Designing a minibinder for a charged patch on a monooxygenase

Charged side chains and exposed backbone are already well served by water, so a binder must offer them partners good enough to replace it. That is the problem at this site on an antibiotic biosynthesis monooxygenase from Actinomycetes, where acids and arginines mingle with isoleucines across loops, strands and helices.

Target sequence: MYVCVNRIRVIGSTEEYERVYREGSDFMATLPGHVRHKLLRSQREPAVYFSVAEWTDAESYRRMCEVPKVREIFDQVSDIIELENHECLIAYQGE

Starting design, a helical minibinder of 88 residues: SALEELKEELEEQVEAIEEFMEEHHHHLSKEQEELLTEADNALRRQVKQTKKMMEYVIEGDVEGFEKSFERFLAAEEEYEELMEALAQ

Structure prediction before any mutation:
């Protein structure tokens, strides 16, 4: 299980960011190796989000990154976000 | 370079406005906080476009540079309008 955690600060319209995130999420759900994802709104900083995306393995994540439509969707908001990406393996999962 | 100096100056302005908001949030109205947040965002967009302009210079991408410059100017204009509104 390969988990991508992004911290996103939105420096433009949060409404636009959330709309585009959902579009990207819906598309990624059609790709091989997609498991699930969530967009979390920080309760301390309203313009800050955390995206948690699960993929079956690093290769399926890498292939998703190479799909042109994924880039097209990201480009819709790339100018209005600051993103910190963390690619993770699960060290522990409780019940 | 002139772009690097511009980026650093804008980053200092971002730090200053964020520090001001943190120190004074108890004394700011909701409208003032919203305007300052939008101004901070506009400054951060200027930083982002300045970084892109620097990359496009290295790549020799004239169209990319011009697009980023237009976006920089729009964000700068927005920043000026927000600061003017705060002064009222």
């Amino acid at each position: 299980m390969y988990v991508c955690v992004n911290r996103i600060r939105v420096i433009g319209s949060t409404e636009e960011y959330e709309r585009v995130y959902r579009e990207g999420s819906d598309f990624m759900a059609t790709l091989p190796g997609h498991v699930r994802h969530k967009l979390l709104r920080s309760q301390r900083e309203p313009a800050v989000y955390f995206s948690v995306a699960e993929w079956t393995d690093a290769e399926s994540y890498r292939r998703m990154c190479e799909v042109p439509k994924v880039r097209e969707i990201f480009d819709q908001v790339s100018d209005i976000i600051e993103l910190e990406n963390h690619e993770c393996l699960i060290a522990y999962q409780g019940e | 370079s002139a772009l690097e100096e511009l980026k650093e100056e804008l980053e200092e302005q971002v730090e200053a406005i964020e520090e001001f908001m943190e120190e004074h949030h108890h004394h700011l109205s909701k409208e003032q906080e919203e305007l300052l947040t939008e101004a901070d965002n506009a400054l951060r967009r200027q930083v982002k476009q300045t970084k892109k302009m620097m990359e496009y210079v290295i790549e020799g991408d004239v169209e990319g540079f011009e697009k980023s410059f237009e976006r920089f100017l729009a964000a700068e204009e927005e920043y000026e309008e927000l600061m003017e509104a705060l002064a009222q």

All structures and binding effects here come from computation, not experiment. Each mutant is made from the best design so far, the incumbent, and compared with it. Mutations are always in the binder and carry forward only when a mutant becomes the incumbent.

If we change arginine 45 to glutamine, is the predicted hold any different? This arginine, on the binder's second helix, lies against the target's Ile11 and hydrogen-bonds to its backbone.

Result: Yes, the binder is predicted to lose some hold. No reliable pose emerges, perhaps because glutamine is too short to reproduce those contacts.

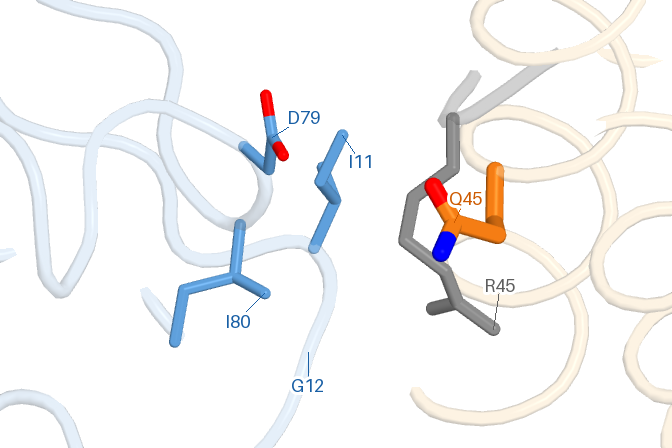
Arginine 45 to glutamine near target Ile11 and Ile80, with the old side chain gray, the new one orange and target residues blue. The close-ups each come from a single predicted structure, whose polar contacts are dashed; the description keeps to bonds found in a majority of the models.

Does lysine 52 to glutamine make the modelled binder less sticky? The lysine, also on the second helix, forms a salt bridge with the target's Asp79.

Result: No, it is predicted to be about equally sticky, and the incumbent stays. Gln52 finds no lasting partner, and binder Gln49 loses its hydrogen bond to Asp79. These links may gain little over contact with water.

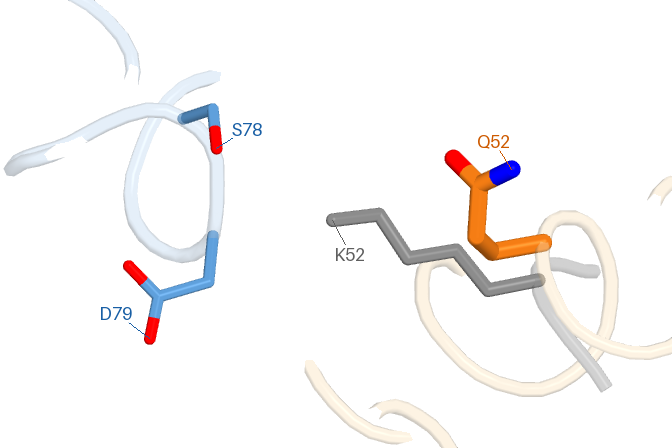
Lysine 52 to glutamine beside target Ser78 and Asp79.

What should we expect arginine 44 to tyrosine to do to binding? This second-helix arginine pairs with the target's Glu82 and touches its Ile11 and like-charged Arg9.

Result: It is expected to weaken it. The mutant has no convincing placement, plausibly because a neutral ring cannot replace the salt bridge.

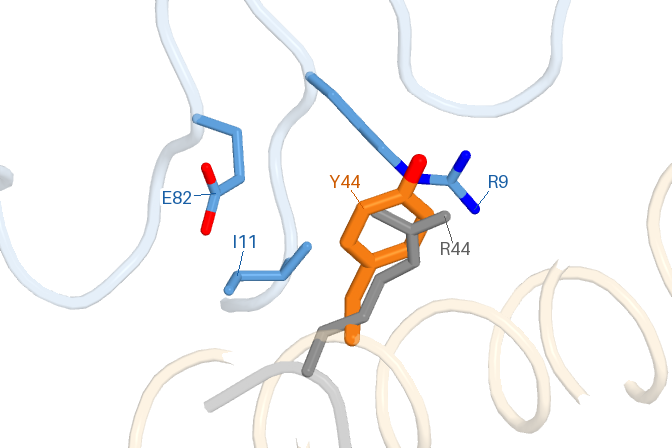
Arginine 44 to tyrosine among target Arg9, Ile11 and Glu82.

Is a mutant combining glutamate 18 to methionine, asparagine 41 to aspartate and arginine 44 to glutamine predicted to bind less well? Glu18, on the first helix, pairs with target Arg9, while Asn41 touches target Ile11 and Arg44 bridges to target Glu82.

Result: Yes, less well in the prediction, with an uncertain pose. Lost charge pairing may be responsible, but no single mutation can be blamed.

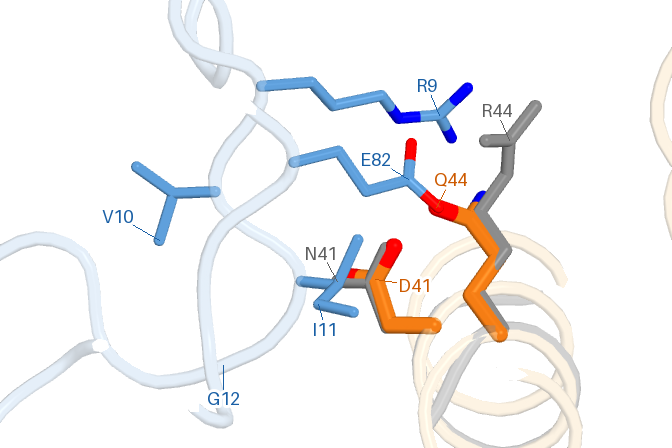
Arginine 44 to glutamine and asparagine 41 to aspartate, overlaid on the earlier pose near target Arg9, Ile11 and Glu82.

If we change arginine 71 to lysine, does the modelled grip differ? The binder's Arg71 reaches from the third helix to rest against target Asp79 in a salt bridge.

Result: Yes, it is predicted to hold on better, and this mutant becomes the incumbent. Lys71 keeps the bridge without the packing. Its smaller tip may fit more easily among the binder residues surrounding that aspartate.

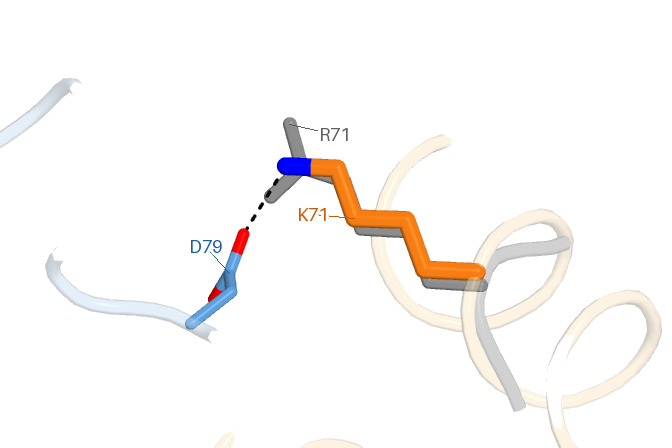
Binder arginine 71 to lysine beside target Asp79.

With lysine 48 to leucine, is the binder expected to become less sticky? This second-helix lysine hydrogen-bonds to the backbone of target Ser78 and Ile81 and leans on target Asp79.

Result: No, it is predicted to be far stickier, and it takes over as incumbent. Leu48 still lies against Asp79, binder Lys71 now packs there too, and binder Lys52 gains a bond to the Ser78 backbone. Leucine probably covers the loop without the cost of stripping water from a charge.

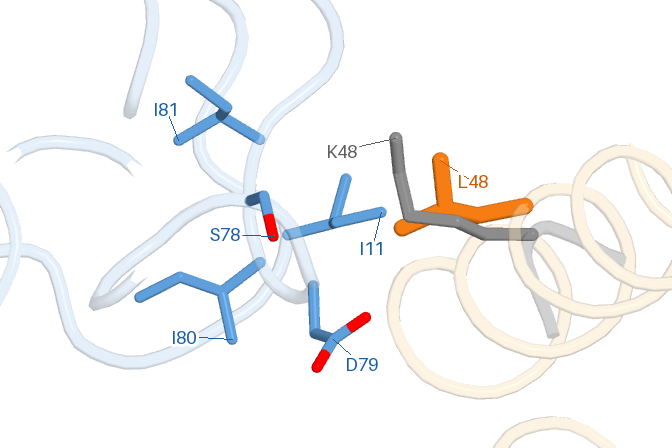
Lysine 48 to leucine beside target Ser78, Asp79, Ile80 and Ile81.

What would lysine 71 to arginine be expected to do now, if anything? Lys71 both touches and pairs with target Asp79.

Result: It is predicted to weaken binding. The arginine keeps those contacts, but binder Gln49 and Lys52 lose their links to Asp79, and Lys52 also loses a hydrogen bond to target Ser78. The broader tip seems to disturb its neighbours.

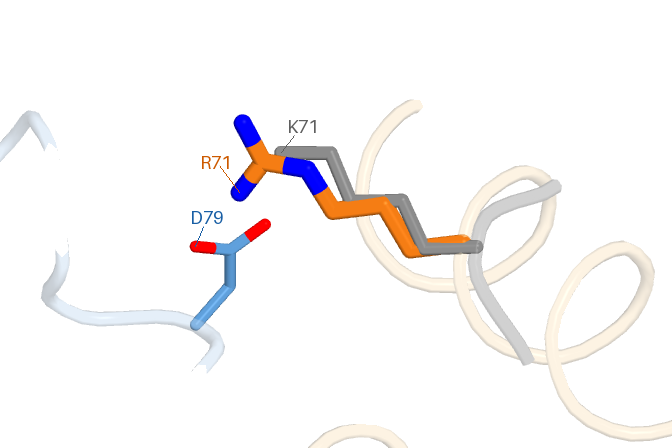
Binder lysine 71 to arginine beside target Asp79.

Does combining arginine 44 to glutamate, lysine 52 to tyrosine and lysine 71 to arginine lower predicted binding? Arg44 pairs with target Glu82, both lysines pair with target Asp79, and Lys52 also bonds to target Ser78.

Result: Yes, the mutant is predicted to bind far less well and has no dependable pose. An acid facing Glu82 could be repelled, though its effect cannot be separated from the others.

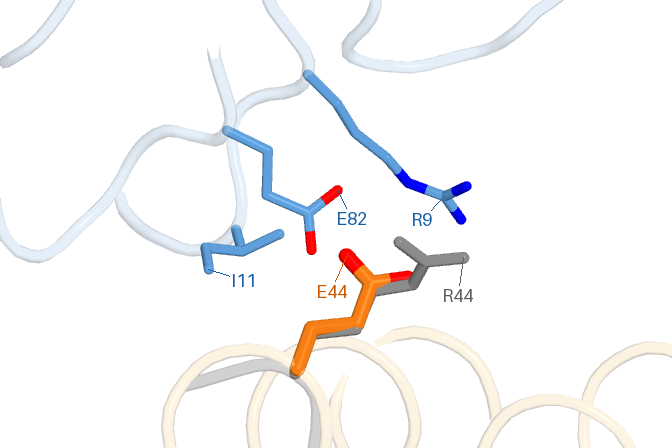
Arginine 44 to glutamate, overlaid on the earlier pose near target Arg9, Ile11 and Glu82.

If we change arginine 45 to tryptophan, replacing the side chain that bonds to the backbone of target Ile11, does the computed hold shift?

Result: Yes, the predicted hold is much poorer, and the placement is unresolved. A bulky, rigid ring probably cannot follow arginine's path to the backbone.

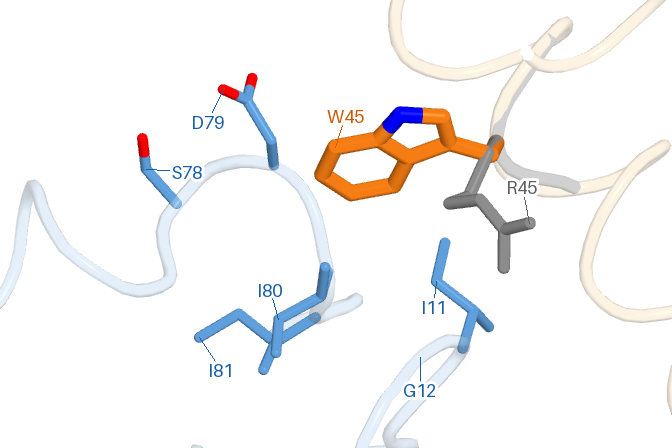
Arginine 45 to tryptophan, overlaid on the earlier pose near target Ile11, Gly12 and Ile80.

Does glutamate 18 to lysine, reversing a charge paired with target Arg9, leave the modelled binder less sticky?

Result: Yes, less sticky by prediction. Lys18 makes no persistent contact, presumably because a positive side chain has no attraction to Arg9.

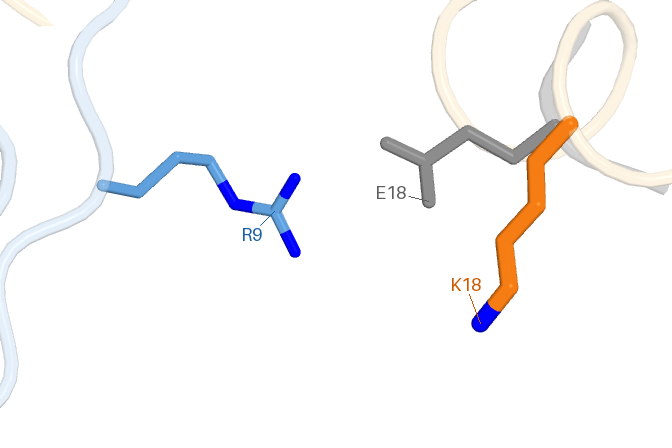
Glutamate 18 to lysine near target Arg9.

What should we expect from glutamine 49 to leucine, glutamate 55 to arginine and lysine 71 to arginine together? Gln49 hydrogen-bonds to target Asp79, Lys71 pairs with the same acid, and Glu55, further along the second helix, has no regular partner.

Result: Binding is predicted to strengthen, and this mutant becomes the incumbent. Leu49 rests on Asp79, and binder Arg71 keeps the bridge to it. Arg55 pairs with target Asp75 and lies against the target's own Arg71 despite their like charges. Binder Tyr56 and Lys52 gain hydrogen bonds to Asp75, the latter to its backbone, and binder Arg45 now touches target Ile80. Meanwhile, target Arg9 loses its bridges to binder Glu18 and Asp40 and its packing with binder Arg44. The new contacts around Asp75 may outweigh those losses, but no mutation can take the credit alone.

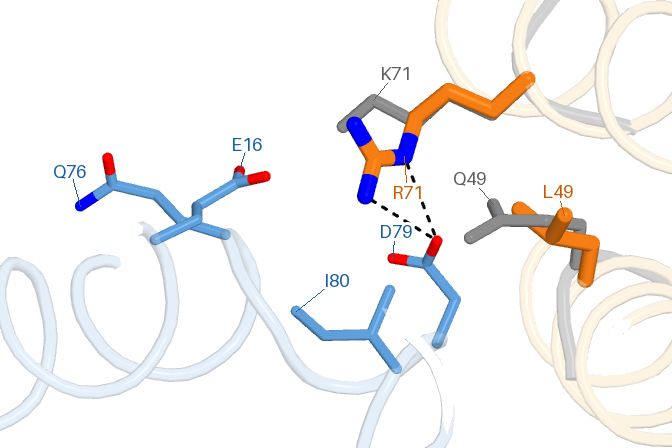
Binder lysine 71 to arginine and glutamine 49 to leucine near target Gln76, Asp79 and Ile80, with the old binder overlaid on the new pose.

Is the asparagine 41 to glutamate mutant computed to bind less well than the incumbent? Asn41 now hydrogen-bonds to target Arg9 as well as touching target Ile11.

Result: Yes, predicted binding falls. Glu41 keeps the Ile11 contact but loses the hydrogen bond and forms no salt bridge. Opposite charges still need suitable geometry, which the longer side chain may lack.

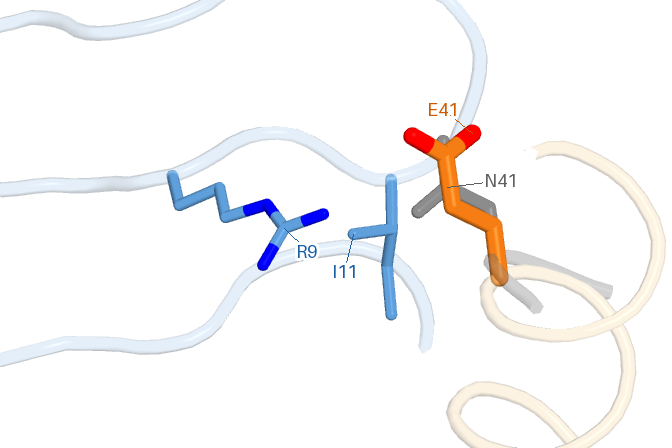
Asparagine 41 to glutamate beside target Arg9 and Ile11.

If we change arginine 44 to methionine, leucine 48 to glutamine and leucine 49 to tyrosine, is the predicted hold different? Arg44 pairs with target Glu82, and both leucines sit against target Asp79.

Result: Yes, the modelled hold is far weaker, with no trustworthy pose. Removing the salt bridge while altering the packing may be too disruptive, though each mutation's share is unknown.

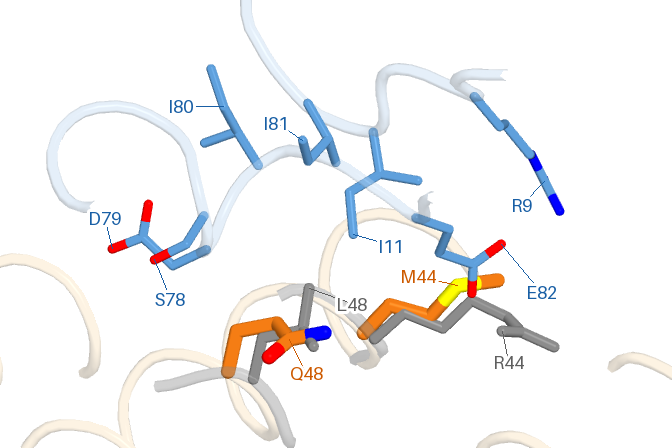
Leucine 48 to glutamine and arginine 44 to methionine near target Ile11, Asp79 and Glu82.

With arginine 45 to leucine, does predicted stickiness drop? Arg45 lies against target Ile11 and Ile80 while bonding to the Ile11 backbone.

Result: Yes, it is predicted to drop sharply, and no clear pose forms. Leucine might suit the isoleucines, but it lacks arginine's reach and side-chain hydrogen bonding, which appear to matter here.

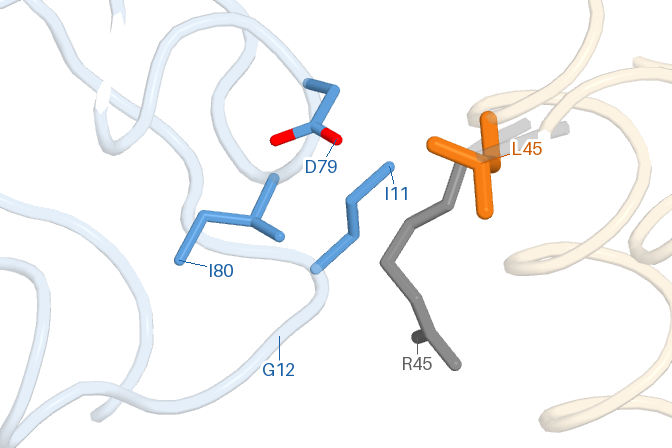
Arginine 45 to leucine near target Ile11 and Ile80.

What is arginine 44 to histidine expected to do to binding? Arg44 packs and pairs with target Glu82, close to target Arg9.

Result: It is predicted to weaken it. His44 touches Glu82 and hydrogen-bonds to it, while binder Tyr56 loses its bond to target Asp75. Histidine, being mostly neutral, likely offers only part of what the salt bridge does.

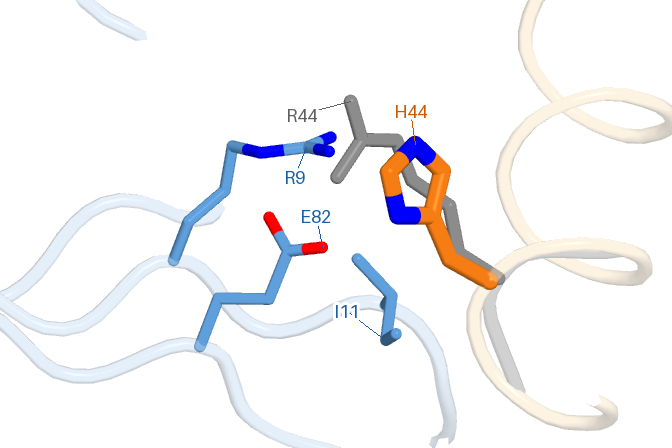
Arginine 44 to histidine among target Arg9, Ile11 and Glu82.

Is a mutant with arginine 44 to methionine, arginine 45 to asparagine and leucine 49 to phenylalanine predicted to bind less well? On the target, Arg44 engages Glu82, Arg45 engages Ile11 and Ile80, and Leu49 touches Asp79.

Result: Yes, far less well as modelled, with no settled placement. Losing both arginines is a plausible cause, and the effect of phenylalanine remains unknown.

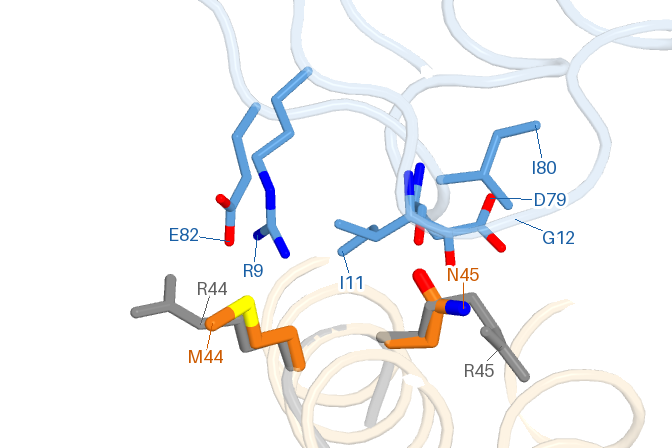
Arginine 45 to asparagine and arginine 44 to methionine, overlaid on the earlier pose near target Ile11, Ile80 and Glu82.

If we change arginine 45 to lysine, where the side chain meets target Ile11 and Ile80, does the computed grip change?

Result: Yes, much of the predicted hold is lost. Lys45 only grazes target Ile11, Asp79 and Ile80. Binder Leu48 gains contact with target Ile11, Ile80 and Glu82, but binder Lys52 loses its bridge to Asp79. Positive charge alone seems insufficient without arginine's flat, hydrogen-bonding guanidinium group.

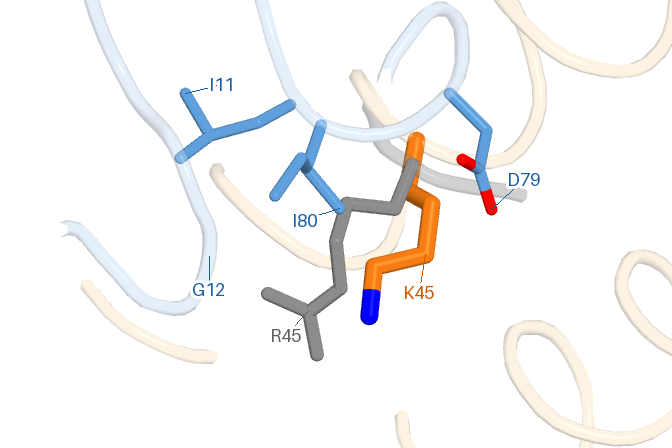
Arginine 45 to lysine near target Ile11, Asp79 and Ile80.

Does arginine 44 to leucine, replacing the partner of target Glu82, make the modelled binder less sticky?

Result: Yes, it is predicted to be far less sticky. Leu44 settles against target Ile11 instead, and this nonpolar contact apparently cannot repay the lost salt bridge.

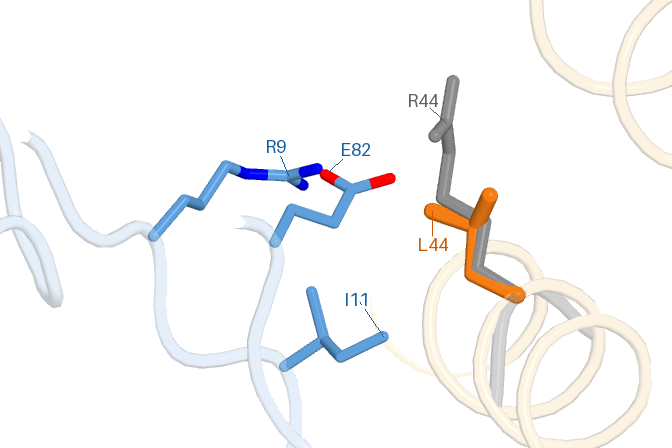
Arginine 44 to leucine among target Arg9, Ile11 and Glu82.

The best design overall carries lysine 48 to leucine, glutamine 49 to leucine and glutamate 55 to arginine, with position 71 back at its original arginine. Its interface is confidently modelled, and it is predicted to bind far better than the start.

Final sequence: SALEELKEELEEQVEAIEEFMEEHHHHLSKEQEELLTEADNALRRQVLLTKKMMRYVIEGDVEGFEKSFERFLAAEEEYEELMEALAQ

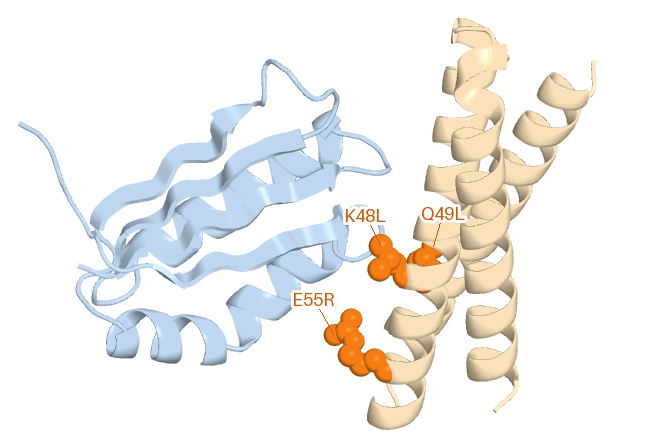
The final complex, with the target pale blue, the binder pale orange and side chains that differ from the start as orange spheres.

The predictions favor an interface carried by the binder's second helix. They favor arginine at 45 for the target's Ile11 backbone and nearby isoleucines, arginine at 44 for target Glu82, and asparagine over glutamate at 41. Against target Asp79 they strongly prefer leucine to lysine at 48, with positive partners nearby at 52 and 71. Glutamine is tolerated at 52 in the starting design, and lysine beats arginine at 71 when that position alone changes. Leucine at 49 and arginine at 55 are supported only within a combination, which extends the interface to target Asp75.

The predictions argue against replacing either binder Arg44 or Arg45, even with lysine at 45, and against turning Glu18 positive while it faces target Arg9. Nonpolar side chains appear welcome against the target's Asp79 loop, but not in place of the two anchoring arginines.